# Reading a minibinder's interface with a DUF2513 protein

We start with a 74-residue helical minibinder, set against a DUF2513 domain-containing protein from Roseobacteraceae.

Target sequence: MTNVEASKVFFGVVLARLQNSFPAAVHLKLDDLWPDFEILAAGSGLSVKDGKRSSRQVPIGEVAQNDQLKVHYMKLMLGWMKADGFIHSDPTSDFPYDYVLSSKSLAILGQPFGEGKTTLGAALSQATGRIGEAVQNEIISQIADKVFDAAQGWLG

Starting binder: SELAREQYDQAFRDVKDVLSAFGEDVDEDVIREAIDDTYAEWKEELGFDFGDPNLDEDTFLRFKDAVLDRVRAR

Co-folded model of the target and the binder:
């Protein structure tokens, strides 16, 4: 799994967590997010800074044993998601990791996905509820790809 | 020195950021005491020194891990 593919999995885990609580902001905690992400991203390498002028791939298992690397990764991902308009920080919260879905994200998650009356948001929640099954890494990544691609259509 | 203060302050913020991301509400004085105690040990055993412009990021990461371990062991 590439860094982009692993990052799409994290993106999907965050969206799933936030949609379940909308419109309430959620204090995103690593204890809540990382177990689901680690299972889905198993075998992936994450790029981390290895010096002032270089980066190296660090296996996700190594990142998972270092809370500083986890926090660094989470800050990068949430910062990007906020900058690209997927989430909003709660300006009334004292916690630096309180976020809520944007209207852009709600609209994207409400789009049809697959067969029947299923939406992207519903498919994403169903897939994250089945974490730990061997095939789920591919399914979550494909759903996150669809959400990400739909979001790019909005930016276009 | 100014670099030493910057490195100390970075260690403090990085440790506090990790604790905050895990919802751990730790007094700032506890964090500073852990840094000071860890620094004294690493300075004696390893020659670790704030203000060293050649302090590599892996060594600094491991120092902060040791600080986190000390905070969490309290």
């Amino acid at each position: 799994m590439t860094n982009v593919e692993a990052s799409k999995v994290f993106f999907g885990v965050v969206l799933a967590r936030l949609q379940n609580s909308f419109p309430a902001a959620v204090h995103l905690k690593l204890d809540d997010l990382w177990p689901d992400f680690e299972i889905l991203a198993a075998g992936s390498g994450l790029s981390v800074k290895d010096g002032k002028r270089s980066s190296r791939q660090v296996p996700i298992g190594e990142v998972a044993q270092n809370d500083q690397l986890k926090v660094h990764y989470m800050k990068l991902m949430l910062g990007w998601m906020k900058a690209d308009g997927f989430i909003h920080s709660d300006p009334t919260s004292d916690f630096p990791y309180d976020y809520v879905l944007s209207s852009k994200s709600l609209a994207i998650l409400g789009q049809p996905f697959g067969e029947g009356k299923t939406t992207l948001g519903a498919a994403l929640s169903q897939a994250t509820g089945r974490i730990g099954e061997a095939v789920q890494n591919e399914i979550i990544s494909q759903i996150a790809d669809k959400v990400f691609d739909a979001a790019q259509g909005w930016l276009g | 020195s100014e670099l030493a203060r910057e490195q100390y302050d970075q260690a403090f913020r990085d440790v506090k950021d990790v604790l905050s991301a895990f919802g751990e509400d730790v007094d700032e004085d506890v964090i500073r005491e852990a840094i000071d105690d860890t620094y004294a040990e690493w300075k004696e055993e390893l020659g670790f020194d704030f203000g060293d412009p050649n302090l590599d990021e892996d060594t600094f990461l491991r120092f902060k891990d040791a600080v986190l371990d000390r905070v969490r062991a309290r």

The binder sits on its first and third helices. On helix 1, D17 forms a salt bridge with target K75, while V18, A21 and F22 cover a patch including target L30, D67 and V71. On helix 3, L61, K64, D65 and L68 gather around target Q68, and R72 pairs with target D67.

Every structure and outcome here is computed, not measured. Each mutant is built on, and compared with, the best design so far: the incumbent.

## 1. K16R and L68I

Honestly, the K16R/L68I mutant looks like an improvement in predicted binding. Binder K16 has no lasting contact, whereas arginine just reaches target D94, and I68 rests against target Q68 as leucine did. Binder D17 also settles against target K75 and F95, and S20 gains a hydrogen bond to the F95 backbone. We cannot divide the credit, and both mutations enter the incumbent.

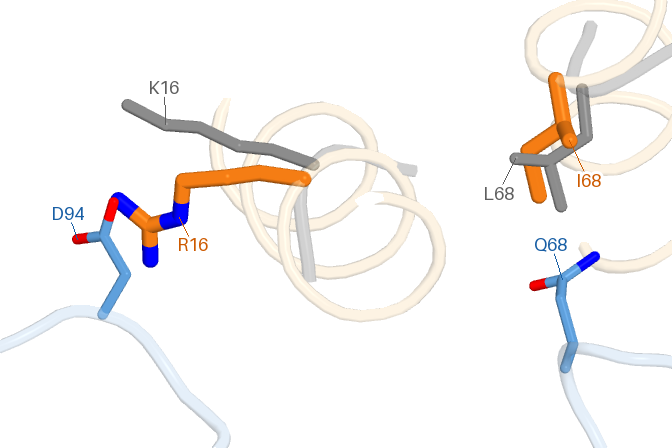
K16R and L68I with target Q68 and D94; in close-ups, old side chains are gray, new ones orange and target residues blue. Only one of the repeated predictions is pictured each time, with dashes for its possible hydrogen bonds; the text goes by what most predictions agree on, which may be fewer bonds.

## 2. D14N and D17N

The D14N/D17N variant, modelled with the target, is seemingly a far weaker binder. Binder position 14 is peripheral either way, but neutral N17 gives up the salt bridge and only grazes target K75, V71 and F95. That lost charge pair is the likelier cause.

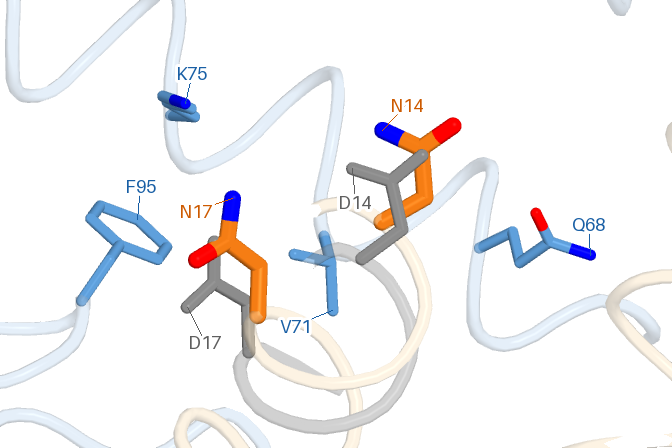
D14N and D17N with target Q68, V71, K75 and F95.

## 3. L61F and D65Y

Variant L61F/D65Y behaves, in prediction, as a badly compromised binder. In the incumbent, L61 touches target Q68, and D65 hydrogen-bonds to target N66 and Q68. The mutant cannot be placed reliably, so we cannot tell which new ring is responsible.

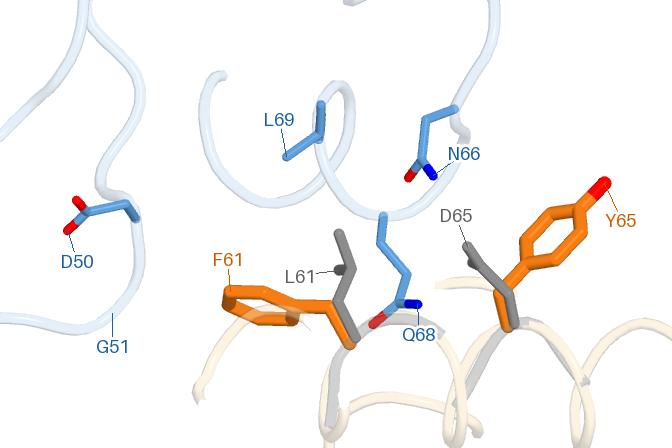
L61F and D65Y, overlaid on the earlier pose, with target D50, G51, N66, Q68 and L69.

## 4. S20P and K64S

Were the binder to take on S20P and K64S, the predicted result would be a large loss of binding. No dependable pose emerges. Proline cannot supply serine's hydrogen bond to target F95 and may distort helix 1, while S64 may fall short of target Q68.

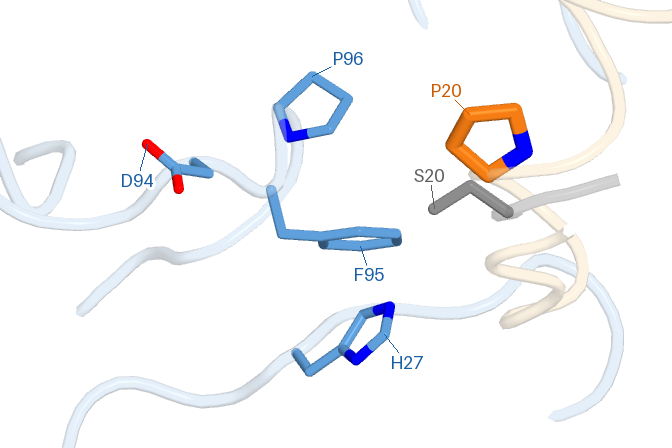
S20P with target H27, D94, F95 and P96.

## 5. S20N

The S20N mutant looks like a step forward in predicted binding. Asparagine keeps serine's hydrogen bond to the backbone of target F95. Its longer reach may suit that loop, but the contacts don't explain the gain: the only addition brings binder E28 near target D94, both negative. N20 joins the incumbent.

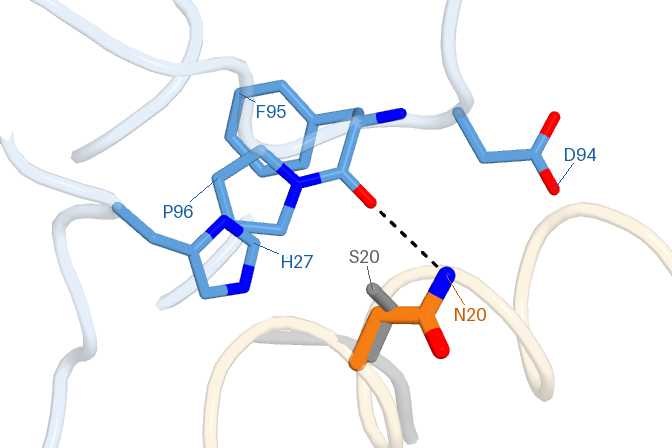
S20N with target H27, D94, F95 and P96.

## 6. F22Y

Modelled in the complex, the F22Y variant appears to bind far more weakly. The ring still lies against target L30 and D67, and even adds a hydrogen bond to D67. However, binder E57 loses a salt bridge to target K49, and binder D65 its bond to target N66. Perhaps accommodating the hydroxyl shifts the whole binder.

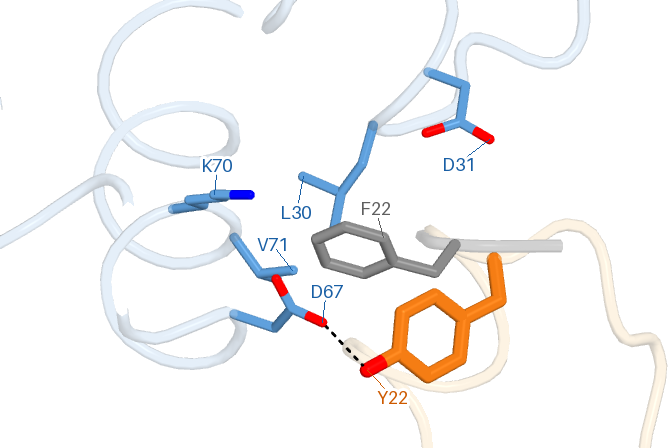
F22Y with target L30, D31, D67, K70 and V71.

## 7. R16W and L61Y

Variant R16W/L61Y comes out as a severely compromised binder in the model. Y61 reaches further than leucine, adding target D50 and N66. But W16 trades the incumbent's salt bridge with target D94 for contact with P96, and binder D17 and N20 let go of target F95. The damage may lie mainly on helix 1.

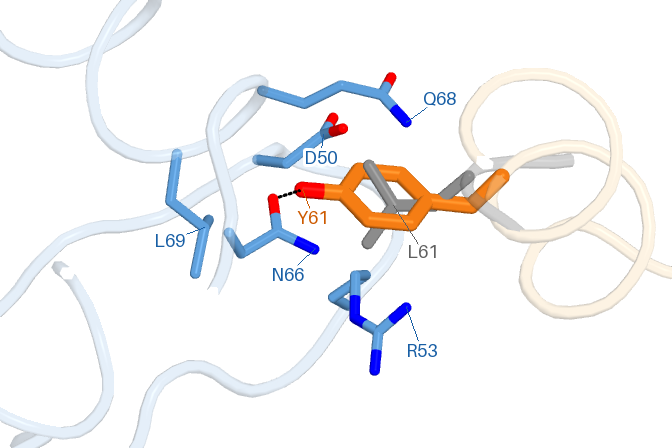
L61Y with target D50, R53, N66, Q68 and L69.

## 8. F22I and E57D

With F22I and E57D, we would expect a large loss of binding. I22 keeps target L30 and D67 and adds D31, but the shorter D57 loses glutamate's salt bridge to target K49. Binder R16 also parts from target D94. Either mutation could be responsible.

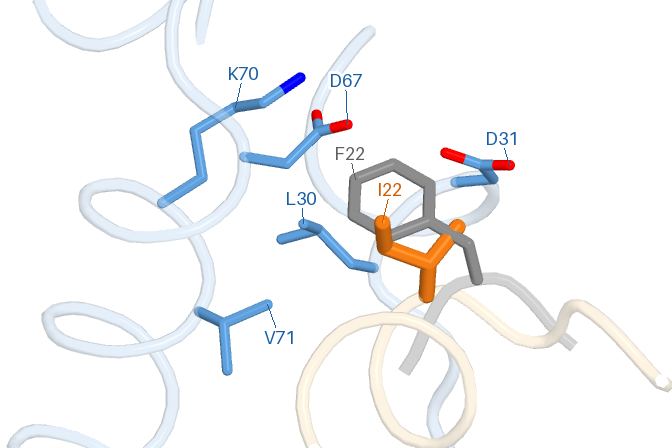
F22I with target L30, D31, D67, K70 and V71.

## 9. V18I and K64V

Honestly, the V18I/K64V mutant looks like a big step backward in predicted binding. Binder V18 nestles among target D67, Q68 and V71, and K64 lies along Q68. The mutant's placement is uncertain, so crowding at 18 and lost reach at 64 remain guesses.

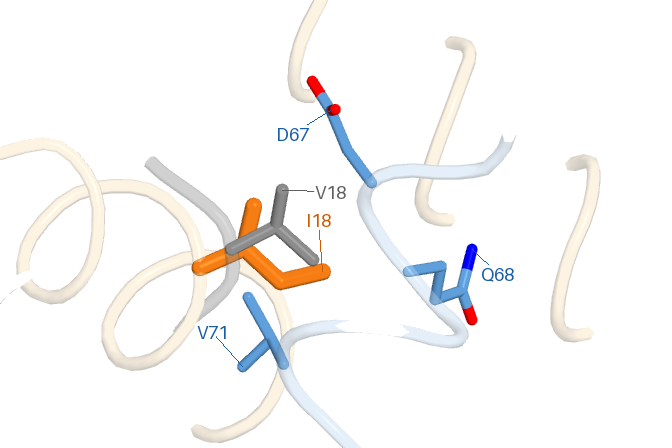
V18I with target D67, Q68 and V71.

## 10. A21S

The A21S variant, as modelled, is seemingly a much weaker binder, with no trustworthy pose. Binder A21 touches target L30, and their backbones share a hydrogen bond. Serine adds only a hydroxyl, so the likely problem is burying a polar group in greasy surroundings.

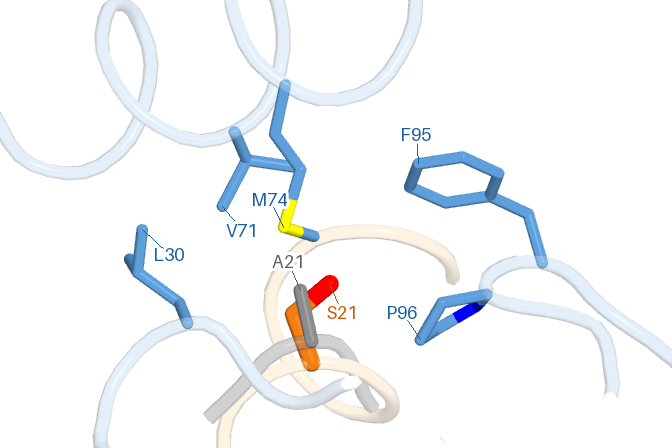
A21S with target L30, V71, M74, F95 and P96.

## 11. Q7L and L61F

Variant Q7L/L61F behaves as an improved binder in the prediction. Binder position 7 makes no lasting target contact before or after. F61 keeps leucine's contacts with target Q68 and spreads across D50, G51, N66 and L69. That broader footprint plausibly helps, though L7 could act indirectly. It also casts suspicion on D65Y in mutant 3. Both new mutations pass into the incumbent.

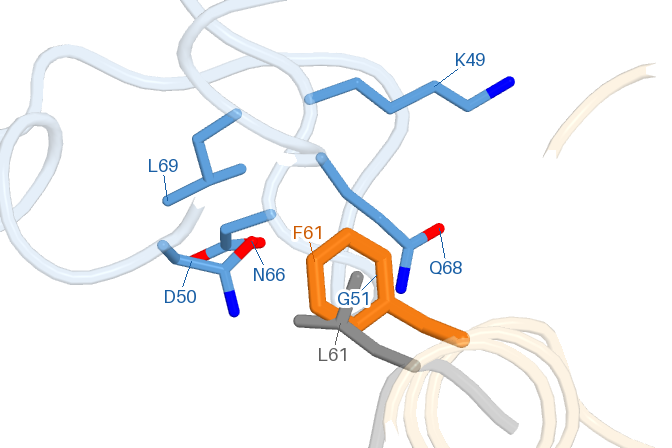
L61F with target K49, D50, G51, N66, Q68 and L69.

## 12. V18A and D65H

Were the binder to adopt V18A and D65H, predicted binding would fall sharply. The model finds no convincing placement. Alanine may leave a gap beside target V71, and histidine may fail to reproduce aspartate's hydrogen bonds to target N66 and Q68.

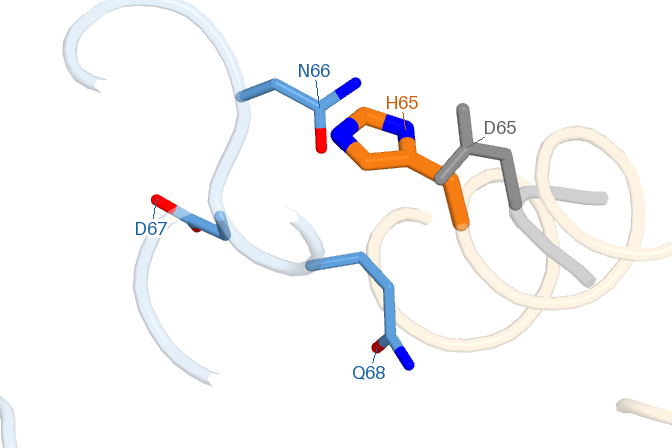
D65H with target N66, D67 and Q68.

## 13. D58N

The D58N mutant looks like a step backward in predicted binding. Binder D58 sits against target G51, hydrogen-bonded backbone to backbone, while N58 holds no lasting contact. The swap barely changes size, so the charge may help position this spot against the target's lysine-bearing loop.

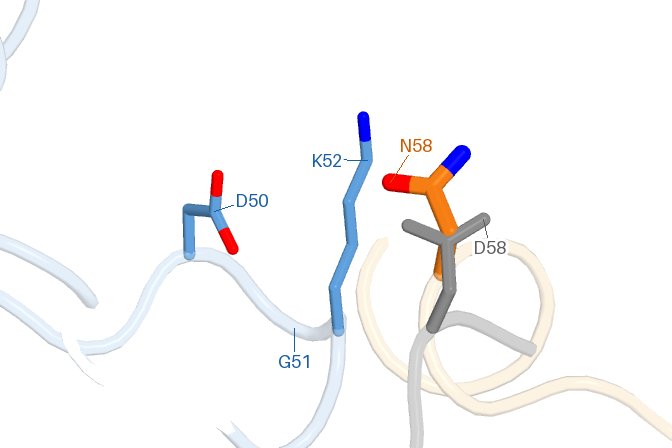
D58N with target D50, G51 and K52.

## 14. A21L and F22N

In the modelled complex, the A21L/F22N variant seems a far weaker binder. L21 keeps its backbone bond to target L30 and reaches V71 and F95. N22, though, exchanges the ring's contact with target L30, D67 and K70 for a hydrogen bond to D67. Binder N20 also loses target F95. Added bulk and the missing ring may both cost.

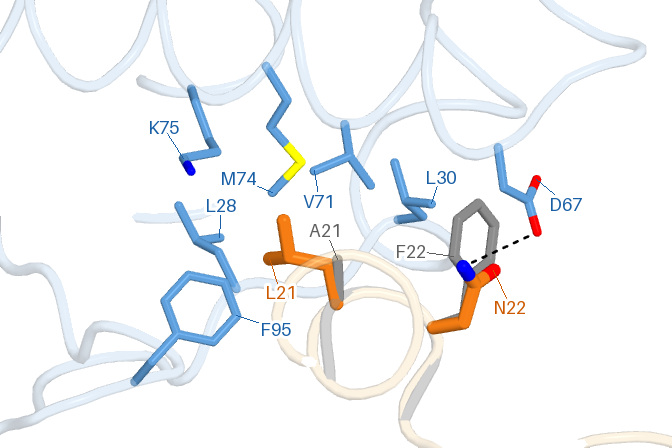
A21L and F22N with target L28, L30, D67, V71, M74, K75 and F95.

## 15. D17S and V18I

Variant D17S/V18I is predicted to be a heavily compromised binder. I18 meets the same target residues as valine. S17 keeps a hydrogen bond to target K75 but loses the salt bridge, and both it and binder N20 lose target F95. Suspicion again falls on removing the charge at 17, although isoleucine is not cleared.

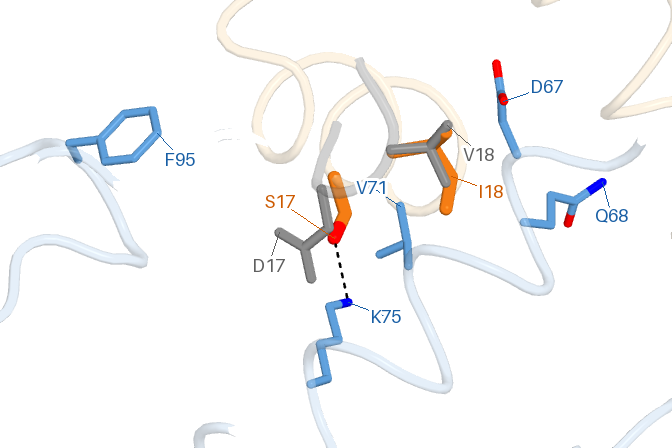
D17S and V18I with target D67, Q68, V71, K75 and F95.

## 16. D58T and R72N

Were the binder to take on D58T and R72N, the computed result would be a major loss of binding. No reliable pose remains. Threonine may disturb the contact with target G51, and neutral asparagine cannot replace arginine's salt bridge to target D67.

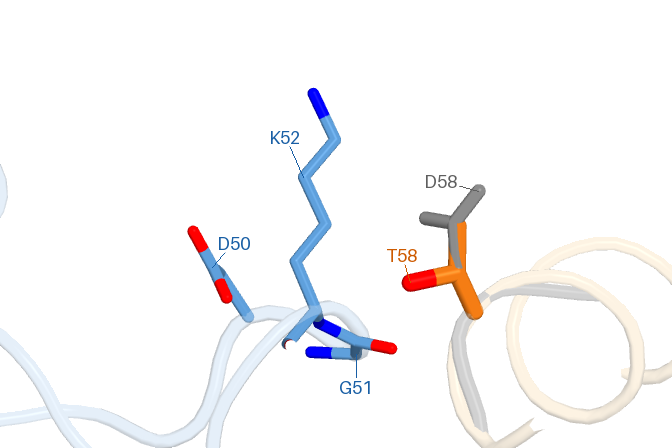
D58T, overlaid on the earlier pose, with target D50, G51 and K52.

## The final design

Mutant 11 is the overall best, carrying Q7L, K16R, S20N, L61F and L68I. Its modelled interface is confident, and its predicted binding is far better than the starting design's.

Final binder: SELARELYDQAFRDVRDVLNAFGEDVDEDVIREAIDDTYAEWKEELGFDFGDPNLDEDTFFRFKDAVIDRVRAR

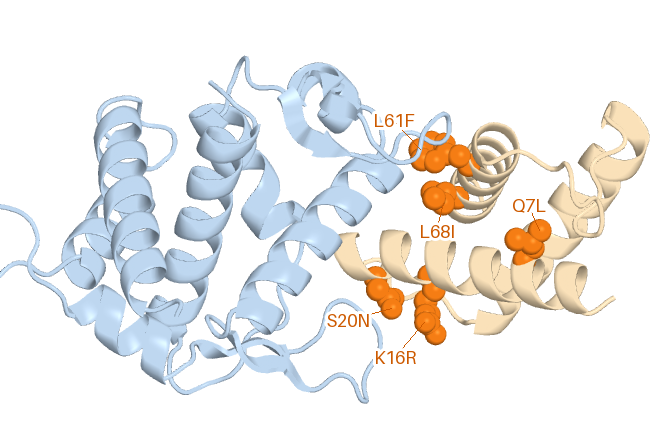
The final complex, with the target pale blue, the binder pale orange and side chains that differ from the start as orange spheres.

## What this target wants

On binder helix 1, the predictions favor R16 and D17 opposite target D94 and K75, and asparagine at 20 bonding to the target's F95 backbone. Beside them, they favor a nonpolar patch of V18, A21 and F22 over target L30, D67 and V71.

On helix 3, they favor aspartate at 58 against target G51 and a broad phenyl ring at 61. Binder K64, D65 and I68 surround target Q68, with D65 supplying hydrogen bonds, and R72 answers the charge of target D67.

The clearest things to avoid, each tested alone, are an added hydroxyl at binder position 21 or 22 and asparagine at 58. Paired mutations also argue, less directly, against breaking the salt bridges, resizing V18, shortening K64, or putting proline at 20 or a ring at 65. As F22Y shows, an extra hydrogen bond can come with a much poorer prediction, so check what the rest of the interface gives up.